# Editing an antibody Fv against a DUF302 domain-containing protein

The binder covered a patch of a DUF302 domain-containing protein made of one face of a helix, the short loop after it and a neighbouring strand. The binder was an antibody Fv, with residues numbered sequentially along each chain rather than by an antibody convention. All structures were computed, and every verdict on binding is a prediction from a modelled interface, not a measurement.

Target sequence: MPESLPEGIVRYSSPYKFLDTILRLKSALMTEGFWLFATYDHSQAAKEVGLELPPTVVIVFGNPLAGTELMLQSSTLAIDLPSKLLIRQNLDKTVDVFFHRLSHLCQYHKLTDMIPKAEAFDERIIALIQNM

Starting design: VH: DVQLQESGPSLVKPSQTLSLTCSVTGDSISKGAWSWIRKFPGNRLEYMGYVGKNGATYYNPSLKSRISITRDTSKNQYYLDLNSVTTEDTATYYCANVDLDYWGQGTLVTVSA VL: DIVLTQSPATLSVTPGNSVSLSCRASQSLVFFLHWYQQKSHESPRLLIKAASERDSGIPSRFSGSGSGTDFTLSINSVETEDFGMYFCQQSEQVPLTFGGGTKLEIK

Predicted structure:
Amino acid sequence: MPESLPEGIVRYSSPYKFLDTILRLKSALMTEGFWLFATYDHSQAAKEVGLELPPTVVIVFGNPLAGTELMLQSSTLAIDLPSKLLIRQNLDKTVDVFFHRLSHLCQYHKLTDMIPKAEAFDERIIALIQNM
Amino acid sequence: DVQLQESGPSLVKPSQTLSLTCSVTGDSISKGAWSWIRKFPGNRLEYMGYVGKNGATYYNPSLKSRISITRDTSKNQYYLDLNSVTTEDTATYYCANVDLDYWGQGTLVTVSA
Amino acid sequence: DIVLTQSPATLSVTPGNSVSLSCRASQSLVFFLHWYQQKSHESPRLLIKAASERDSGIPSRFSGSGSGTDFTLSINSVETEDFGMYFCQQSEQVPLTFGGGTKLEIK
Repeated sequence: MPESLPEGIVRYSSPYKFLDTILRLKSALMTEGFWLFATYDHSQAAKEVGLELPPTVVIVFGNPLAGTELMLQSSTLAIDLPSKLLIRQNLDKTVDVFFHRLSHLCQYHKLTDMIPKAEAFDERIIALIQNM
Repeated sequence: DVQLQESGPSLVKPSQTLSLTCSVTGDSISKGAWSWIRKFPGNRLEYMGYVGKNGATYYNPSLKSRISITRDTSKNQYYLDLNSVTTEDTATYYCANVDLDYWGQGTLVTVSA
Repeated sequence: DIVLTQSPATLSVTPGNSVSLSCRASQSLVFFLHWYQQKSHESPRLLIKAASERDSGIPSRFSGSGSGTDFTLSINSVETEDFGMYFCQQSEQVPLTFGGGTKLEIK
């Protein structure tokens, strides 16, 4: 069933299994020069309170130089930085990767002058996901 | 397969810059990301940093602003410069890809007056 | 920084016996704990990636397990070529960090 996505979020199917998708994306992010800041395992957190969630991981990454430029121009954008990839295993064991476009976040935070640079960043991340 | 080999001086005086070269064969460095790691006497390993496909870098904060990692894609080489060395920088230096599954053989650099 | 603490520092074993090497992380890791072997005068060799996946060409006597903060490398029926240093390493976040190592030596 096609699911409508929230505005600004893109989804891509991974041809790899869950763990391999995560390993490939982390390697690709570092290869592009991004820093890895954190990884959140939402399914493990669910298990700690006695609930089940299919494998669900968020990778937190970014570039402090570019991120600082944006945050100097917006008092609110830091709530949504650094950038994140969501990797989720579906019930049929297929794996999806979701990305919230920085250009949409800039639009949401009324940082219109930075949208062209954010679009270039989005294109890099989308290509990275598609070529993993 | 990708092969990496470190080269450079084995002895550096305190306050000087330690400069090393990693020569890569079997693939183009322009397609990957490349790391420097060092191993101190007593077997402590320290990840120093990496340079990515487009020249962007990450440096371990423990090295503060003393470190620079650069590359020359025409020579298929990348480089480590470590400024203002002290005897505490004596270590075996390794180059490796960013995934740390291909390593050079290592080169011992001694910092001594 | 994520600190990785390995124990014991030295482990003496008779070939043919099995051993377990411990790595404890200062904070919970998702999957990004790796194991390396380093023999005298050699570079590190990747054994186990992502806590439990053997790298290509690694003998099946090596296995990895654990999650959260506690990780184990197991060697069933130690062979004479297995003696040397073993390091854990995390790639969860920058800076990437290594454990202090365990020396596996002949008893």

The target's helix presented Leu19, Ile22, Leu23, Lys26, Ser27, Met30, Thr31 and Glu32. Gly33 and Phe34 formed the loop, and the strand continued from Trp35 toward Asp41. The heavy chain lay over the end of the helix and the loop, while the light chain spanned the earlier helical turns and the strand. Each candidate was made from, and compared with, the best design so far, called the parent.

1. With light-chain V94L, recognition of the target was predicted to deteriorate sharply. Like the valine, this CDR-L3 leucine rested against target Trp35 and formed a backbone hydrogen bond with Leu36. Light-chain Glu92 gained a hydrogen bond to the target's Thr39 backbone, but heavy-chain Tyr50 lost contact with target Gly33, and light-chain Gln93 with Phe37. In these surroundings, the longer side chain may have disturbed its neighbours without reaching anything new. The starting design remained the parent.

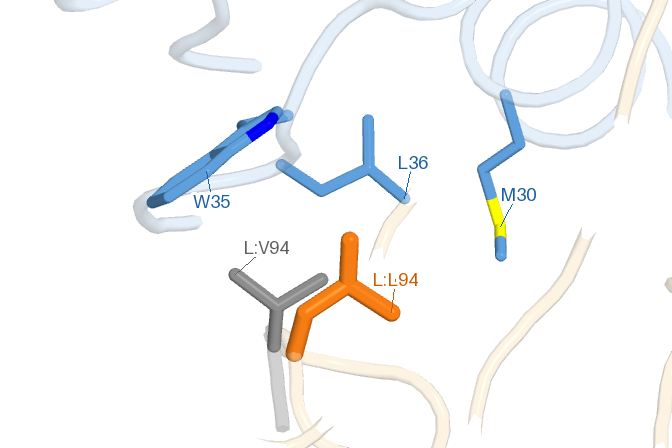
Light-chain V94L beside target Met30, Trp35 and Leu36, with the old side chain gray, the new one orange and the target's residues blue. Throughout, dashed lines are the polar contacts of just the one model drawn; the discussion ignores those that don't recur across predictions.

2. The variant with heavy-chain Y50N+T57I+Y58L and light-chain V30S was expected to bind more tightly than the parent. In CDR-H2, Tyr50 had covered target Met30 and Gly33 and hydrogen-bonded to the Phe34 backbone, whereas Asn50 only grazed Met30. Ile57 gave up the threonine's backbone hydrogen bond to Trp35. In exchange, Leu58 spread across Met30, Gly33, Phe34 and Trp35, where the tyrosine had reached only Trp35. Light-chain Ser30 traded the valine's packing on target Thr39 and Asp41 for a glancing contact with Asp41. Shrinking position 50 plausibly made room for the leucine, although this candidate alone could not apportion the credit. All four edits were carried forward.

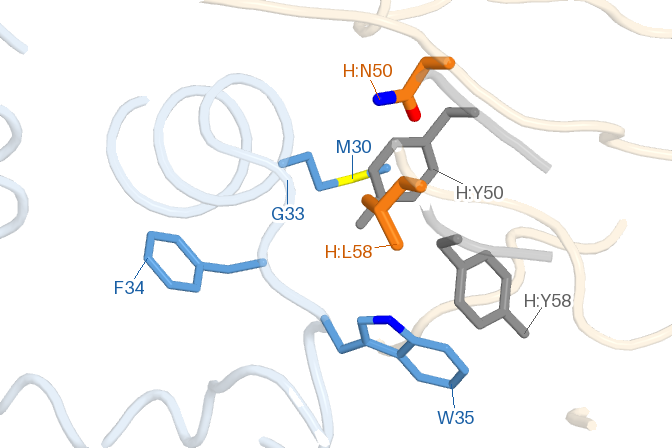
Heavy-chain Y58L and Y50N beside target Met30, Gly33, Phe34 and Trp35.

3. Our calculations indicated that heavy-chain I57T+L58Y+V98T with light-chain S91D strongly disfavored complex formation. Thr57 restored the backbone hydrogen bond to target Trp35, Thr98 stayed against Met30, and Asp91 added a salt bridge with Lys26. Tyr58, however, withdrew to Trp35 alone. The polar gains apparently could not pay for the lost nonpolar coverage, though the simultaneous edits obscured their individual effects. The parent was kept.

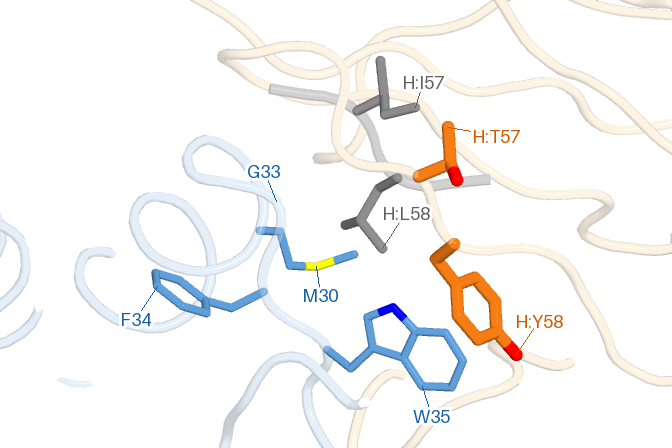
Heavy-chain L58Y and I57T beside target Met30, Gly33, Phe34 and Trp35.

4. Heavy-chain N50Y was a large predicted loss for binding. The tyrosine packed against target Met30 and hydrogen-bonded to its backbone, more than the asparagine had done. Yet heavy-chain Leu58 lost its hold on Met30 and Gly33, suggesting that the ring competed with it for the same space. A residue can improve its own contacts at a neighbour's expense. Asn50 stayed.

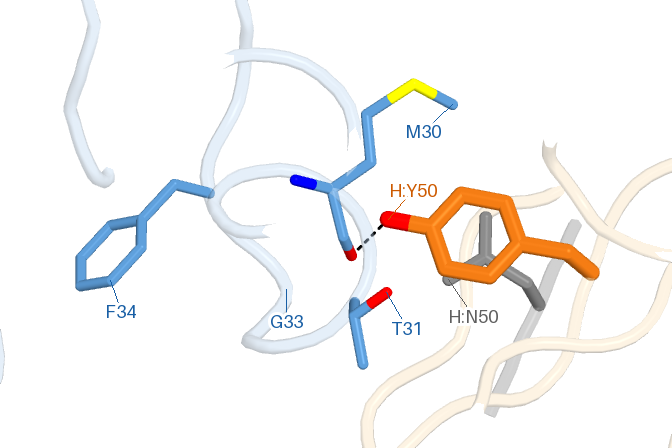
Heavy-chain N50Y beside target Met30, Thr31, Gly33 and Phe34.

5. Heavy-chain G32R+I57N+Y59M with light-chain F32H was modelled as a severely affinity-reducing change. No reliable complex emerged, so new contacts could not be read. The three heavy-chain residues had only brushed the target, but light-chain Phe32 had lain against target Ile22, Leu23, Lys26 and Thr39. A more polar histidine might suit that surface poorly, and an arginine might not fit where glycine had been, but neither idea was tested alone. The edits were discarded.

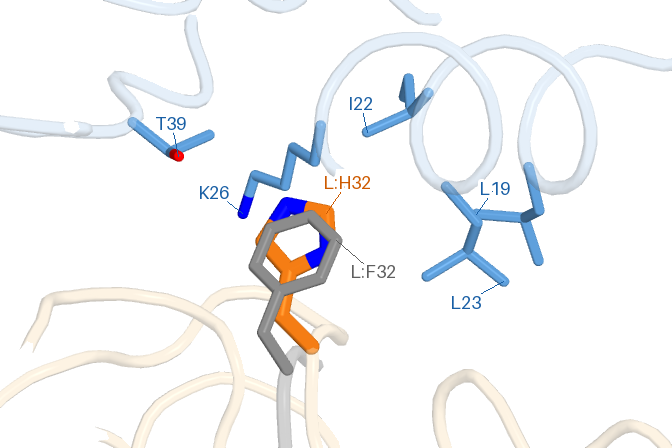
Light-chain F32H beside target Leu19, Ile22, Leu23, Lys26 and Thr39.

6. Heavy-chain L58Y was tried alone, and binding dropped steeply in the model. The tyrosine kept target Trp35 but let go of Met30, Gly33 and Phe34. Heavy-chain Pro61 also left Trp35, and light-chain Val94 left Met30. A branched aliphatic side chain evidently followed this stretch of the target better than a rigid ring, and this edit could by itself account for the result of candidate 3. Leu58 was retained.

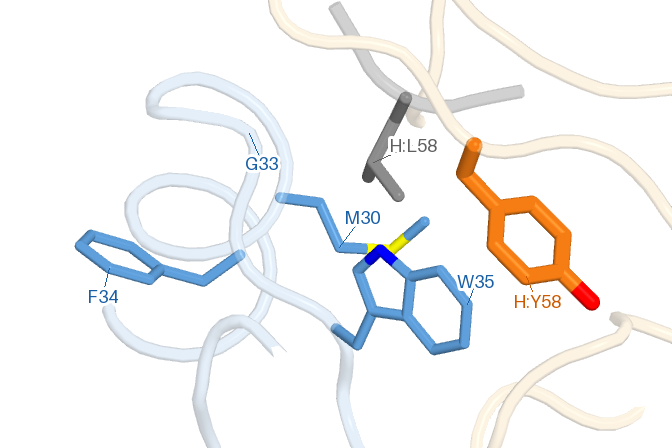
Heavy-chain L58Y beside target Met30, Gly33, Phe34 and Trp35.

7. With heavy-chain I57G, recognition of the target was predicted to deteriorate greatly. Ile57 had only skimmed target Gly33, and the glycine made no lasting contact, so the direct loss explained little. Nearby, however, heavy-chain Leu58 lost target Met30, Ala56 lost Glu32 and Pro61 lost Trp35. Glycine frees the backbone, and it may have loosened the CDR-H2 segment that positioned the leucine. The parent kept Ile57.

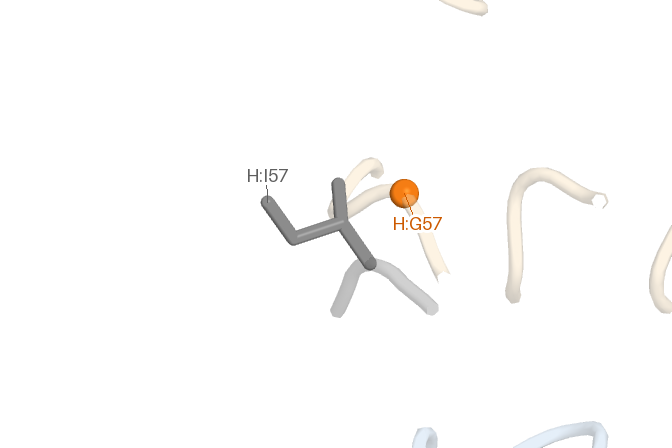
Heavy-chain I57G, with no target residue close enough to be drawn.

8. The light-chain V94L variant, now built on the remodelled CDR-H2, was expected to bind more tightly than the parent. Both valine and leucine touched target Met30, Trp35 and Leu36 and kept the backbone hydrogen bond with Leu36. Around them, light-chain Pro95 gained packing on target Trp35 and Ser30 on Asp41, while Leu96 lost Met30. In candidate 1, the same edit had met tyrosines at heavy-chain positions 50 and 58, and had not reached Met30. Their smaller replacements may have let the extra bulk fill space usefully. V94L was carried forward.

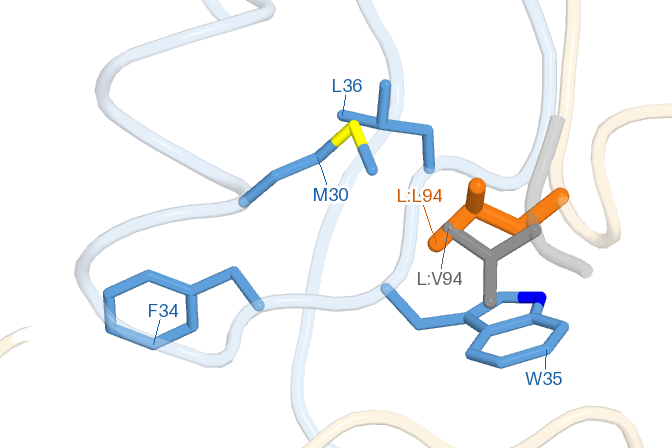
Light-chain V94L beside target Met30, Phe34, Trp35 and Leu36.

9. Our calculations indicated that heavy-chain G32N+L58S+D99S with light-chain S30L strongly disfavored complex formation. The model gave no trustworthy arrangement of the partners. The edits removed Leu58 from the target's loop, along with the side chains of Asp99 and Ser30, which had hydrogen-bonded to target Ser27 and Asp41, respectively. They also enlarged Gly32, beside target Thr31. Any of these could have contributed, and none was kept.

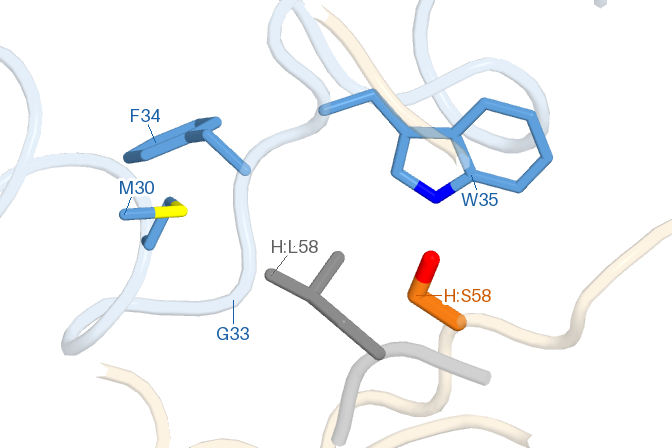
Heavy-chain L58S beside target Met30, Gly33, Phe34 and Trp35.

10. Heavy-chain N50Y, this time alongside light-chain Leu94, was a large predicted loss for binding. Tyr50 again settled on target Met30, which Asn50 had only grazed, and heavy-chain Leu58 was drawn away from Met30, Gly33 and Phe34. Seeing this in a second parent strengthened the inference that position 50 served best by leaving room. The parent stood.

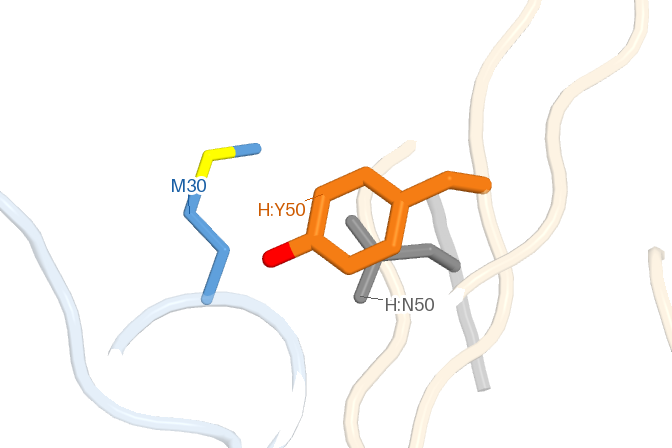
Heavy-chain N50Y beside target Met30.

11. Heavy-chain K31L+L58Y with light-chain S30K+E92Q was modelled as a severely affinity-reducing change. The complex was too uncertain to interpret. In the parent, Lys31 had hardly met target Thr31, Ser30 had hydrogen-bonded to Asp41, and Glu92 had engaged Lys26, Ala38 and Thr39. L58Y was the obvious suspect after candidate 6, so this result said little about the other edits. All were dropped.

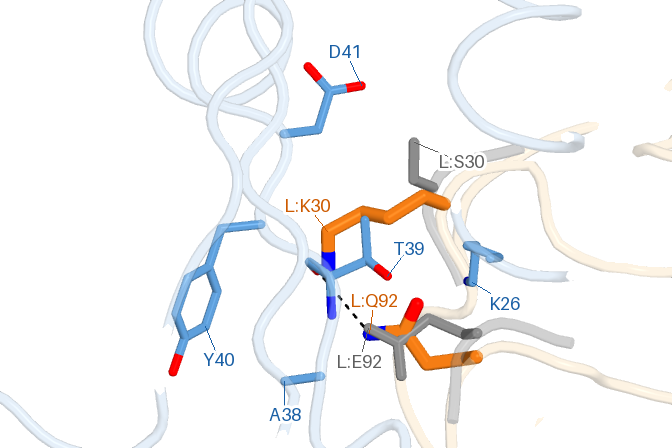
Light-chain E92Q and S30K beside target Lys26, Ala38, Thr39, Tyr40 and Asp41.

12. Light-chain E92S was tried, and binding rose in the model. The serine preserved this CDR-L3 position's backbone hydrogen bonds to target Lys26 and Thr39, but lost the glutamate's packing on Ala38 and Thr39 and its side-chain hydrogen bond to the Thr39 backbone. Contact with target Leu19 passed from light-chain Ala50 to Phe31. These changes did not readily explain the gain. One possibility is that the glutamate cost more to desolvate and immobilize than its contacts returned. E92S was carried forward.

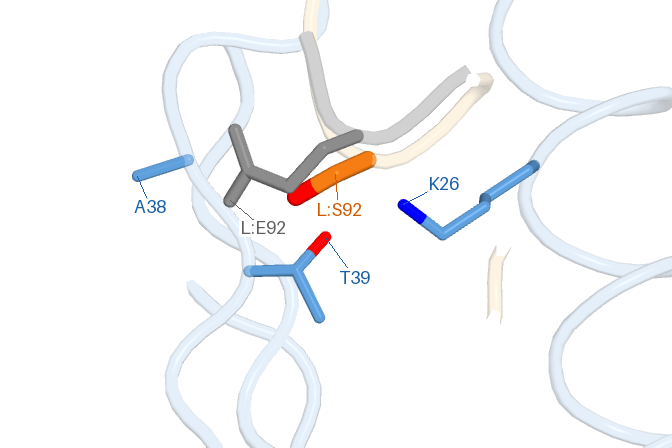
Light-chain E92S beside target Lys26, Ala38 and Thr39.

13. With light-chain S30V, recognition of the target was predicted to deteriorate. The valine packed against target Thr39 and Asp41 but could not replace the serine's hydrogen bond to Asp41. A carboxylate is generally better served by a hydroxyl than by methyl groups, which probably explains why this CDR-L1 position favored serine. Ser30 stayed.

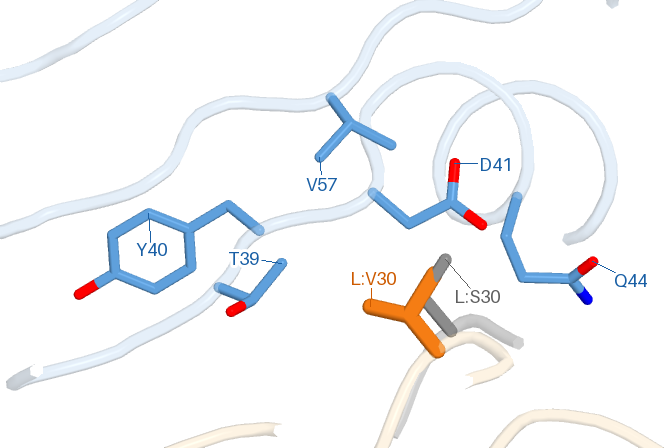
Light-chain S30V beside target Thr39, Tyr40, Asp41, Gln44 and Val57.

14. The light-chain F32W variant was expected to bind less tightly than the parent. Tryptophan met the same target residues as phenylalanine, namely Leu19, Ile22, Leu23, Lys26 and Thr39. Meanwhile, light-chain Glu53 came close to target Asp20, pairing two negative charges. The larger ring may have nudged the chains into this repulsion without finding any new partner. Phe32 was retained.

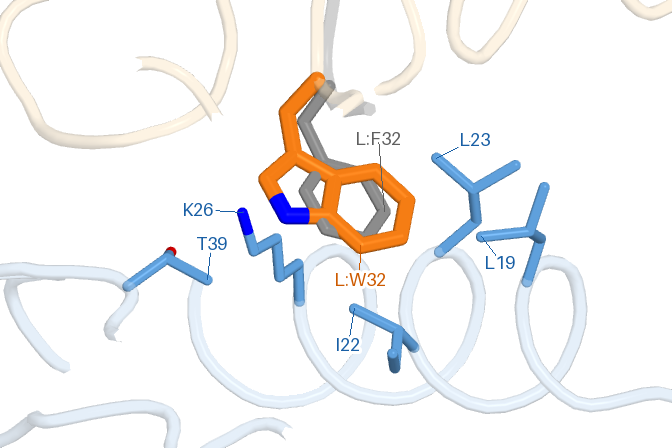
Light-chain F32W beside target Leu19, Ile22, Leu23, Lys26 and Thr39.

15. Our calculations indicated that heavy-chain L58E strongly disfavored complex formation. Like tyrosine before it, glutamate reached only target Trp35, abandoning Met30, Gly33 and Phe34. Heavy-chain Pro61 and light-chain Pro95 also lost Trp35, and light-chain Leu94 lost its packing on target Leu36. A charged group probably suited this nonpolar site poorly and unsettled the cluster around it. The parent was kept.

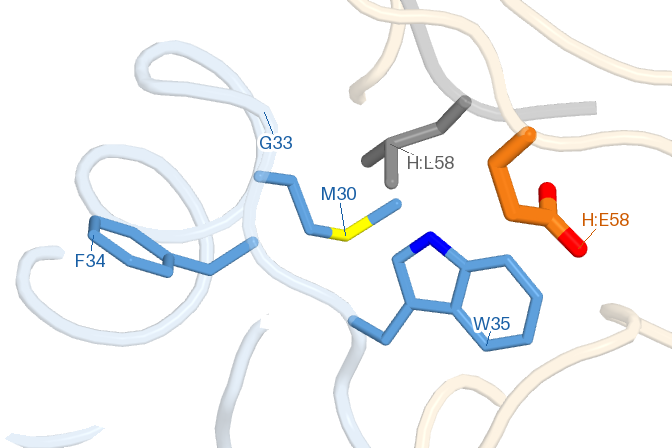
Heavy-chain L58E beside target Met30, Gly33, Phe34 and Trp35.

The best design overall was candidate 12, carrying heavy-chain Y50N+T57I+Y58L and light-chain V30S+E92S+V94L. Its interface was modelled with confidence, and it was predicted to bind far better than the starting design.

Final design: VH: DVQLQESGPSLVKPSQTLSLTCSVTGDSISKGAWSWIRKFPGNRLEYMGNVGKNGAILYNPSLKSRISITRDTSKNQYYLDLNSVTTEDTATYYCANVDLDYWGQGTLVTVSA VL: DIVLTQSPATLSVTPGNSVSLSCRASQSLSFFLHWYQQKSHESPRLLIKAASERDSGIPSRFSGSGSGTDFTLSINSVETEDFGMYFCQQSSQLPLTFGGGTKLEIK

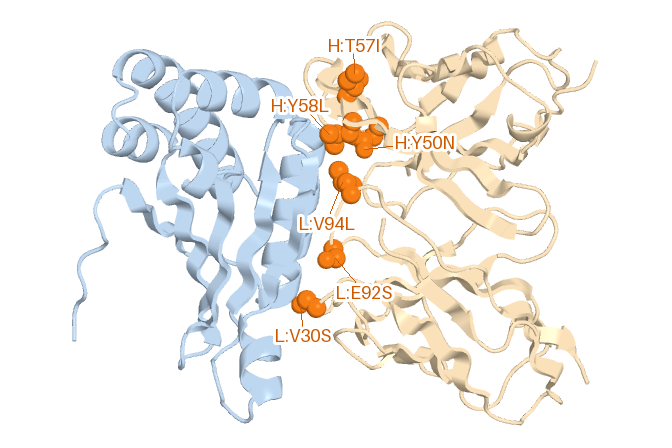
The whole final complex, with the target pale blue, the binder pale orange and the side chains that differ from the start shown as orange spheres.

Taken together, the predictions favored a closely fitted nonpolar cluster over target Met30, Gly33, Phe34, Trp35 and Leu36. Heavy-chain Leu58 was its centre, apparently helped by a compact Asn50 and by isoleucine rather than glycine at position 57. Light-chain Leu94 was favored only after CDR-H2 had been remodelled. On the target's helix, light-chain Phe32 covered the surface from Leu19 to Lys26 and was preferred to tryptophan.

Along the target's strand, the predictions favored small polar residues: light-chain Ser30 to hydrogen-bond with target Asp41, and Ser92 to meet Lys26 and Thr39 through its backbone. Heavy-chain Lys53 and Asp99 supplied a salt bridge to target Glu32 and a hydrogen bond to Ser27, though neither was tested alone. The models argued against tyrosine at heavy-chain position 50 or 58, an acidic side chain at 58, glycine at 57, valine facing target Asp41, and extra bulk at light-chain position 32.